# A minibinder against FluMu protein gp41

The target was Mu-like prophage FluMu protein gp41 from Alphaproteobacteria.

Target sequence: MAALETIKFVLNNHRRVYVGYSSEKSRSYDVQEKTAKSIVASSKNNQTPDEKDVELIAPLAEIRSITVIEMAQTILTKARKADRAIAKCENIEDLAQRKIAACTTLEELKIFMDAFEQDVQTSLGKL

Starting binder sequence: SDEFEELEELIEKMIEALEKIANTDDPEEIIKLFRQFLKFMVRFYHLLKKLSSKNGDDDDIKSLKKMGDEIWEAFKKELERNDFV

Computed backbone of the complex, before any changes:
Amino acid sequence: MAALETIKFVLNNHRRVYVGYSSEKSRSYDVQEKTAKSIVASSKNNQTPDEKDVELIAPLAEIRSITVIEMAQTILTKARKADRAIAKCENIEDLAQRKIAACTTLEELKIFMDAFEQDVQTSLGKL
Amino acid sequence: SDEFEELEELIEKMIEALEKIANTDDPEEIIKLFRQFLKFMVRFYHLLKKLSSKNGDDDDIKSLKKMGDEIWEAFKKELERNDFV
Repeated sequence: MAALETIKFVLNNHRRVYVGYSSEKSRSYDVQEKTAKSIVASSKNNQTPDEKDVELIAPLAEIRSITVIEMAQTILTKARKADRAIAKCENIEDLAQRKIAACTTLEELKIFMDAFEQDVQTSLGKL
Repeated sequence: SDEFEELEELIEKMIEALEKIANTDDPEEIIKLFRQFLKFMVRFYHLLKKLSSKNGDDDDIKSLKKMGDEIWEAFKKELERNDFV
């Protein structure tokens, strides 16, 4: 129980420090994807991409020694791969939640817990 | 983001469930709280994995994972005290 009070203290400090930071980080990734979609769409229509969009992506492209269009395509490819991984994760989670809901005894819950701990130590814990 | 806020709320809910388990002797209630805790923990780790897939790993995700791991260990210890492990 003393360990739980320590976790509560750390969580309260975490909330005070990270609330604004988390929102801004998520917004930045959404902006990158939206910008990349705009650049690729302009290129497909033989139009010059919006200069403001190019300015957002150009530093990323420069570091990697590729064109702005190639960087935009890379961003979209990574976003699509992430979308597929997320959908797979959601399906696996849904199955796990259904298994928990079907448990009616402590023994069934313990069996689930032991199996889930293995998942945490392998695929779920590899962040 | 809403995902980080959900992760922090899940930590709070898992802690609350553990506190209730520690303060009840009713086996039927313990089963309900155990089930509830597992649902929160499953959601928590899967949401962390989804965020890592979308945004890559960062210090915020690692810090929340460490808190979740500590809560998981505390949960196992609590069940040992109640002869449920």

All structures and binding effects described here were computed, not measured.

## Around target Ile100, Leu106 and Ile7

The first candidate, Arg35→Tyr + Leu48→Met, sharply reduced predicted binding relative to the starting design. Binder Arg35 had lain against target Ile100 and Leu109 and hydrogen-bonded to the backbone of Cys103, while binder Leu48 only grazed the target. A rigid ring may be a poor substitute for that long, flexible donor, but no reliable complex was obtained, and neither change could be blamed alone.

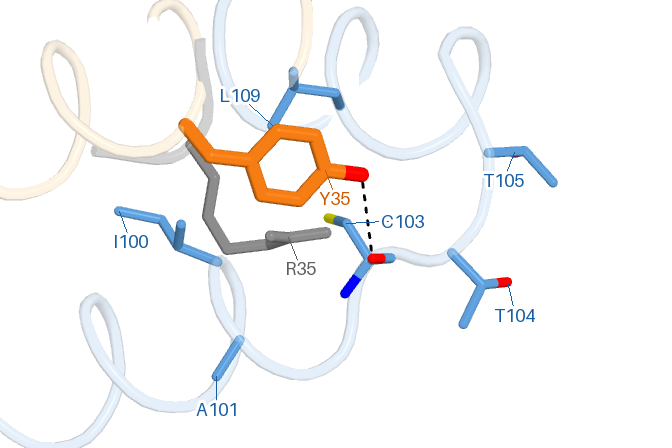
Arg35→Tyr near target Ile100, Cys103 and Leu109, with the old side chain gray, the new one orange and target residues blue. The close-ups each come from a single predicted structure, whose polar contacts are dashed; a bond that most other predictions lack is treated as absent in the text.

With Glu78→Tyr + Phe84→Ile, predicted binding was essentially unchanged. Binder Ile84 kept the phenylalanine's contact with target Leu106, suggesting that an aromatic ring was unnecessary there. Binder Glu78 had only brushed target Met1, and the tyrosine found no lasting partner.

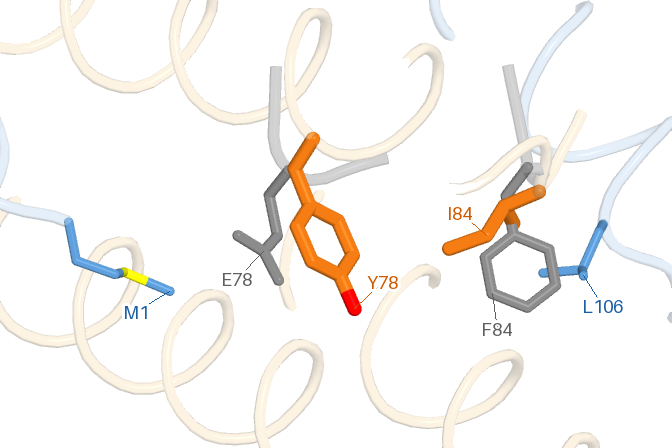
Glu78→Tyr and Phe84→Ile with target Met1 and Leu106.

Phe34→Ala + Ile71→Met also left computed binding about level. Binder Ala34 gave up the ring's contact with target Leu106 and scarcely reached Leu109, while binder Met71 rested on target Ile7 as the isoleucine had. The ring at 34 seemed dispensable in this pairing.

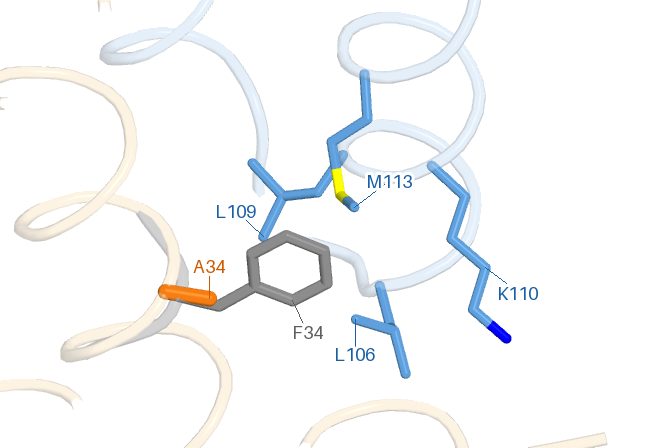
Phe34→Ala beside target Leu106 and Leu109.

Computed binding went down steeply with Glu19→Lys + Ile71→Glu, and the candidate had no dependable placement on the target. Binder Glu19 had formed a salt bridge with target Lys8, though it also sat near Glu5. Lysine would reverse both interactions, and glutamate at binder position 71 would put a charge against hydrophobic target Ile7. Either could have been costly.

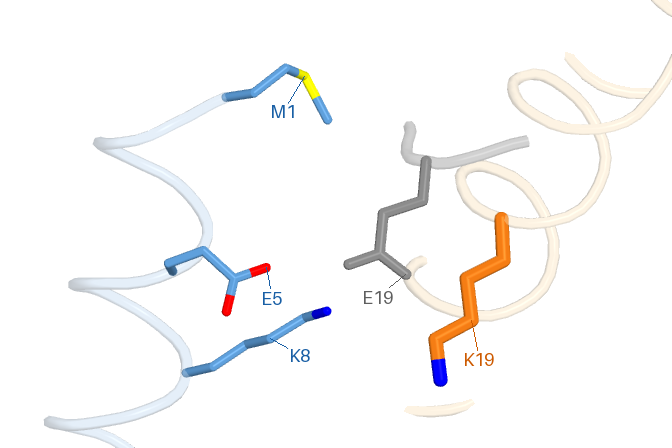
Glu19→Lys near target Glu5 and Lys8, with the variant laid onto the earlier design's pose.

Ala22→Leu + Arg35→Lys made no appreciable difference to predicted binding. Binder Leu22 reached target Met1 more fully than alanine had. Binder Lys35 preserved the arginine's contacts and added both packing and a backbone hydrogen bond at target Ala101. Lysine, another long, positive donor, apparently could do arginine's job.

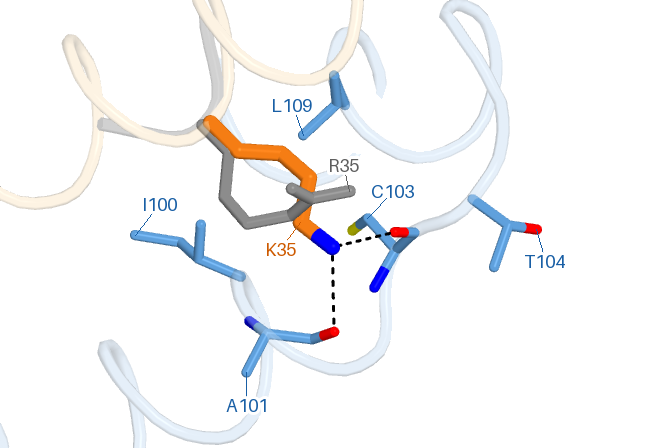
Arg35→Lys among target Ile100, Ala101, Cys103 and Leu109.

## Target Lys25, Tyr29 and Phe116

Predicted binding held steady with Asp58→Glu + Ser63→Asp. Binder Glu58 retained the salt bridge to target Lys25 and added a hydrogen bond to Tyr29, while binder position 63 stayed in marginal contact with target His14. An exposed hydrogen bond competes with water, which may be why this one brought no evident gain.

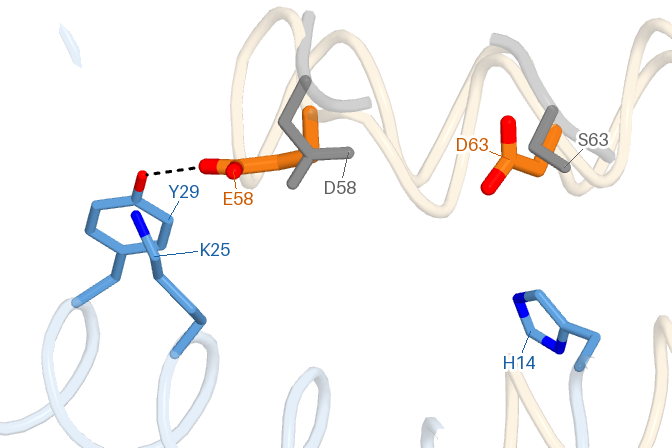
Asp58→Glu and Ser63→Asp with target His14, Lys25 and Tyr29.

For Val42→Ser + Phe75→Asp, predicted binding was greatly reduced, and no convincing complex emerged. Binder Val42 had nestled among target Gln97, Ile100, Phe112 and Phe116, and binder Phe75 had covered Met113. Both changes put polar groups on a largely hydrophobic surface, where shedding their water would probably be expensive.

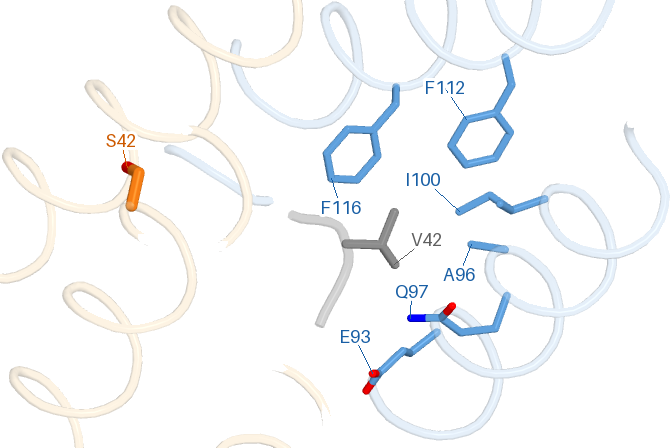
Val42→Ser near target Gln97, Ile100, Phe112 and Phe116, with the variant laid onto the earlier design's pose.

The candidate Ile31→Thr + Tyr45→Glu left predicted binding much as it was. Binder Thr31 traded firm contact with target Leu106 for light touches around it. Binder Glu45 still met target Phe116 but lost the tyrosine's contact with Val120. The contacts did not explain why these losses were tolerated, and the starting design remained the running best.

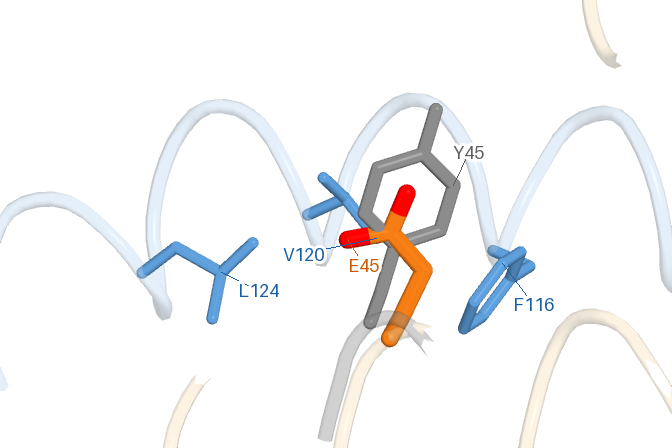
Tyr45→Glu beside target Phe116, Val120 and Leu124.

Lys54→Arg + Asn55→Tyr improved predicted binding. Binder Asn55 had contacted only target Tyr29. Tyr55 kept that contact and its backbone hydrogen bond while spreading over target Lys25 and Ser26. Binder Arg54, like the lysine, touched the target only lightly. The broader ring was the likelier contributor, although the changes were not tested separately. Both were carried forward in the new running best.

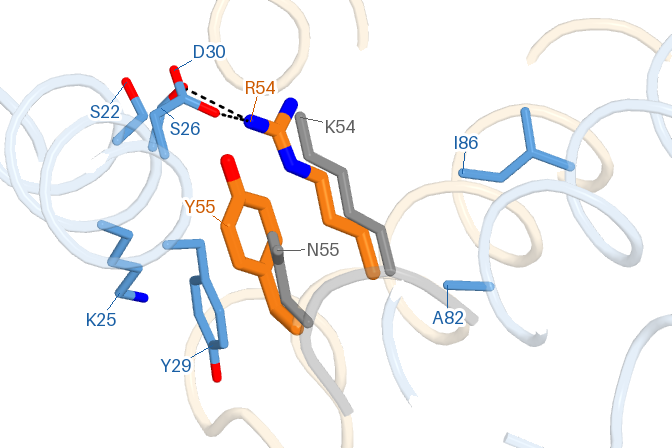
Lys54→Arg and Asn55→Tyr near target Lys25, Ser26, Tyr29, Asp30, Ala82 and Ile86.

## The target's N-terminal region and Met113

Against this running best, computed binding went down with Glu8→Asp + Phe84→Tyr. The shorter binder Asp8 kept the salt bridge to target Arg15 but no longer reached Leu11. Binder Tyr84 lost the contact with target Leu106 that both phenylalanine and isoleucine had made, perhaps because its hydroxyl preferred water.

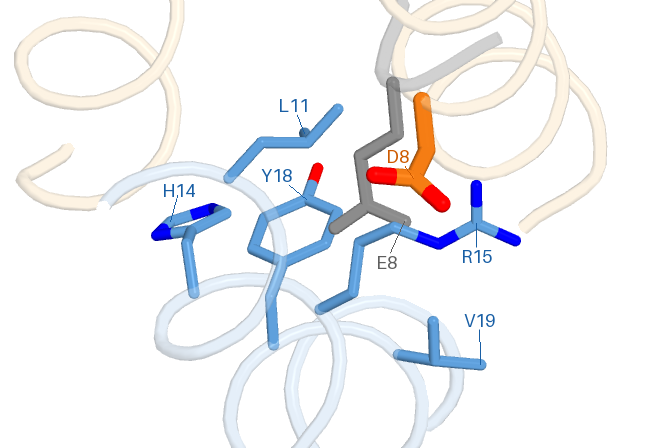
Glu8→Asp with target Leu11 and Arg15.

Tyr55→Asp + Trp72→Ile reduced predicted binding as well. Binder Asp55 held on only to target Tyr29. Binder Trp72 had spanned target Met113, Phe116 and Glu117, donating a hydrogen bond to the last, whereas isoleucine hardly reached this surface and has no side-chain donor. Losing two broad aromatic contacts plausibly explained the decline.

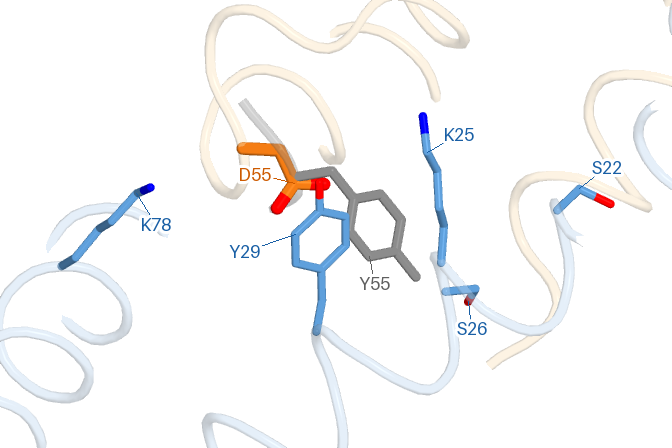
Tyr55→Asp beside target Lys25, Ser26 and Tyr29.

A large drop in computed binding followed Arg54→Trp + Met67→Trp. Binder Trp54 settled against target Ala82. Binder Met67 had fitted among target Ile7, Val10, Leu11 and His14, and tryptophan lost Ile7. A bulky ring may follow that surface less well than a flexible chain, though the contacts hardly accounted for the size of the drop.

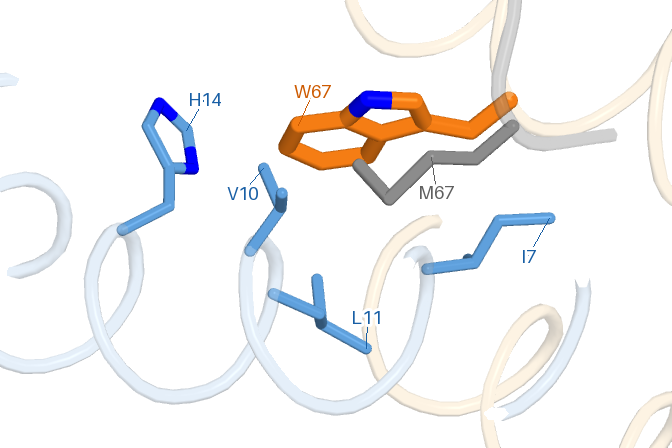
Met67→Trp among target Ile7, Val10, Leu11 and His14.

With Arg35→Lys + Phe75→Val, predicted binding was reduced. Binder Lys35 made the same contacts as in the earlier, neutral candidate, so suspicion fell on binder Val75, which scarcely reached target Met113. Together with the aspartate tried there, this suggested that position 75 needed size as well as hydrophobicity.

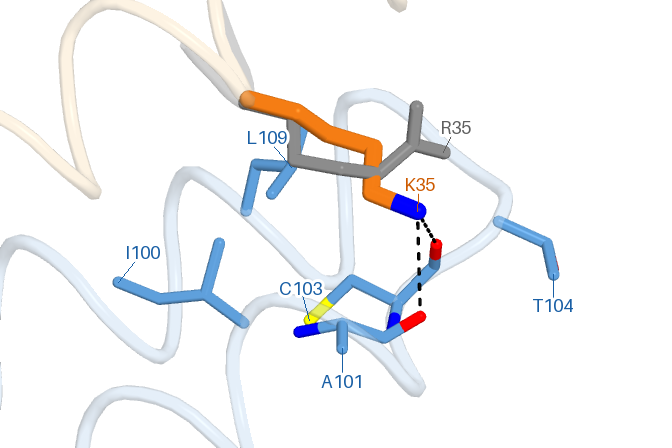
Arg35→Lys with target Ile100, Ala101, Cys103 and Leu109.

## Along binder helices 2 and 3

Phe34→Met + Leu48→Met sent computed binding down. Binder Met34 contacted target Leu106 and Leu109, as phenylalanine did in the running best, and binder Met48 remained peripheral. These contacts offered little explanation. Since even alanine had been tolerated at 34, and both candidates containing Met48 fared poorly, Leu48 may have helped support the binder's own fold.

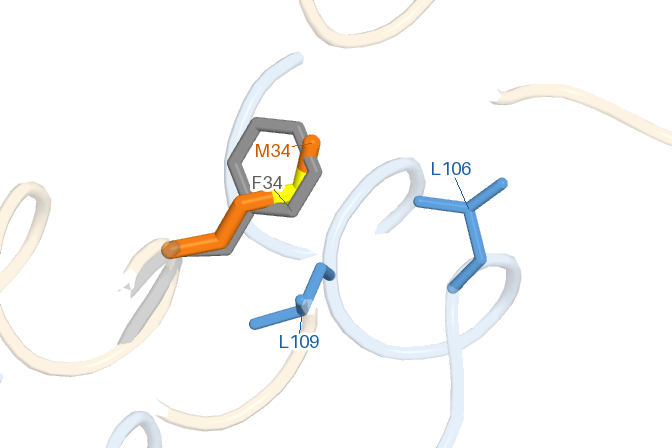
Phe34→Met beside target Leu106 and Leu109.

Predicted binding was also reduced by Met41→Glu + Met67→His. Binder position 41 only skimmed target Phe116 before and after, but now carried a charge beside that ring. Binder His67 kept target Val10 and His14 while losing Ile7 and Leu11. Like tryptophan, it seemed to fit less well than methionine.

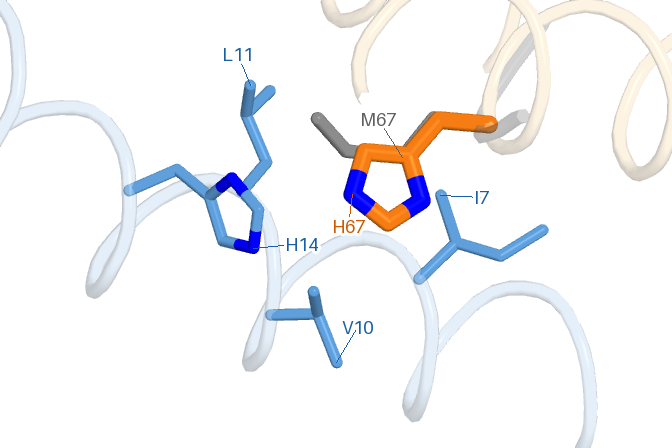
Met67→His with target Ile7, Val10, Leu11 and His14.

Leu38→Phe + Lys76→Glu brought computed binding down sharply. Binder Phe38 kept the leucine's contacts with target Ile100, Leu109 and Met113 and added Phe112. Binder Glu76, however, replaced a salt bridge to target Glu117 with like charges, where binder Glu73 already sat close. Repulsion was a plausible cause, although crowding by the ring could not be excluded.

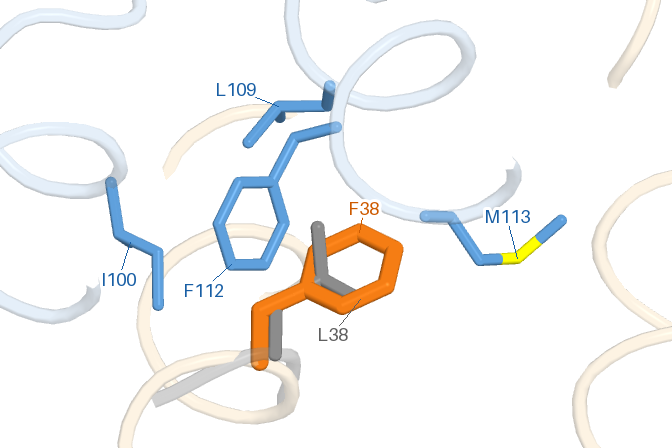
Leu38→Phe among target Ile100, Leu109, Phe112 and Met113.

The pair Glu9→Arg + Arg43→Met reduced predicted binding. Binder Glu9 had only grazed target Arg15, and arginine there made no stable contact. Binder Met43 could not replace the salt bridge from Arg43 to target Glu93, which was probably the more important loss.

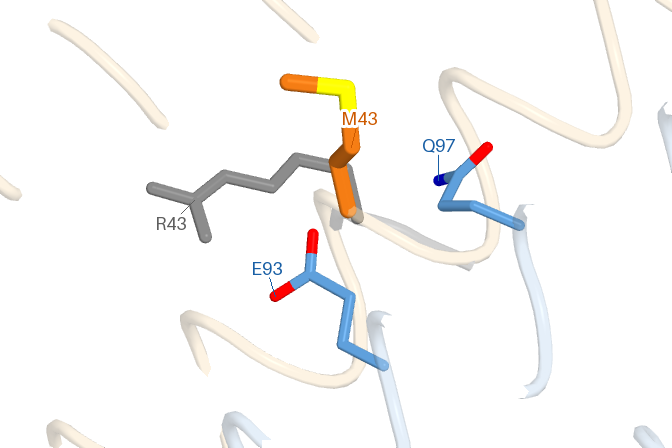
Arg43→Met near target Glu93 and Gln97.

With Ile31→Phe + Asp60→Glu, computed binding went up strongly. Binder Ile31 had rested only on target Leu106, whereas Phe31 covered Thr104, Thr105, Leu106 and Leu109. Binder Glu60 kept the aspartate's contact with target Tyr18 and its salt bridge to Lys25. The ring was therefore the likelier source of the gain, though it was never tested alone. Given the neutral result with threonine, the site apparently tolerated a small residue but rewarded broad coverage. Both changes were kept.

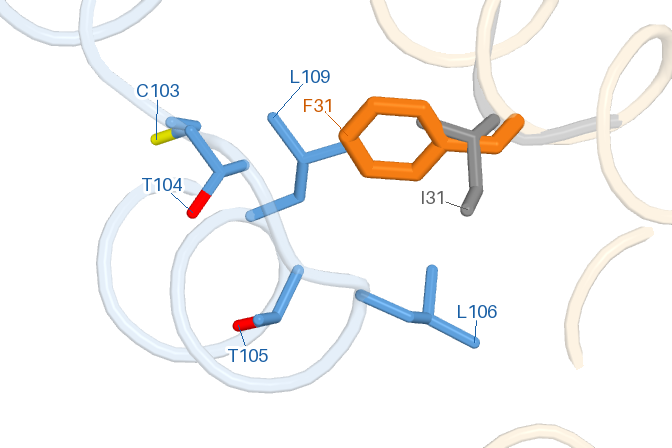
Ile31→Phe against target Thr104, Thr105, Leu106 and Leu109.

## The whole interface

The best design overall carried Ile31→Phe + Lys54→Arg + Asn55→Tyr + Asp60→Glu. Its predicted binding was far better than the starting design's, and its interface was modelled with confidence. In this model binder Arg54 also formed a salt bridge with target Asp30, while Tyr55 lay on target Lys25 and Tyr29 without its earlier backbone hydrogen bond.

Final binder sequence: SDEFEELEELIEKMIEALEKIANTDDPEEIFKLFRQFLKFMVRFYHLLKKLSSRYGDDDEIKSLKKMGDEIWEAFKKELERNDFV

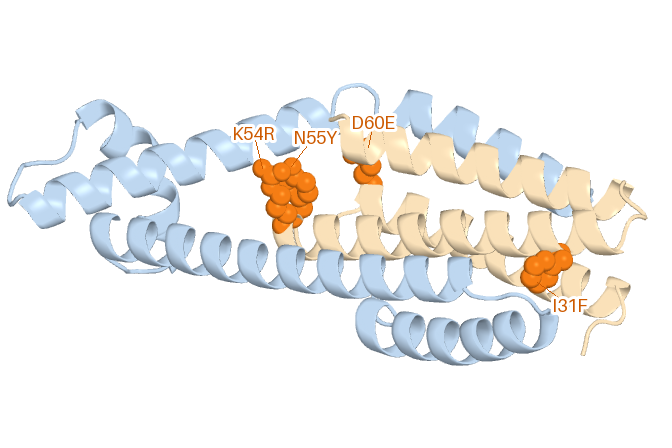
The final complex, with the target pale blue, the binder pale orange and the side chains that differ from the start as orange spheres.

Since every candidate paired two changes, preferences at single positions remained inferences. The predictions favored a hydrophobic center, with binder Leu38, Val42, Trp72 and Phe75 covering target Ile100, Leu109, Phe112, Met113 and Phe116. On the target's N-terminal helix they favored flexible Met67 and a nonpolar residue at binder position 71. Toward the edges they favored aromatic rings: binder Phe31 over target Thr104 to Leu109, and binder Tyr55 over target Lys25 and Tyr29.

The favored charges complemented the target. Binder Arg43 and Lys76 faced target Glu93 and Glu117, while binder acids at 8 and 19 faced target Arg15 and Lys8, and those at 58 and 60 faced Lys25. Binder position 35 suited arginine or lysine, able to reach the backbone of target Cys103.

The predictions argued against polar replacements at binder positions 42, 71 and 75, smaller side chains at 72 and 75, rings at 67, methionine at 48, and removing or reversing the charges in salt bridges.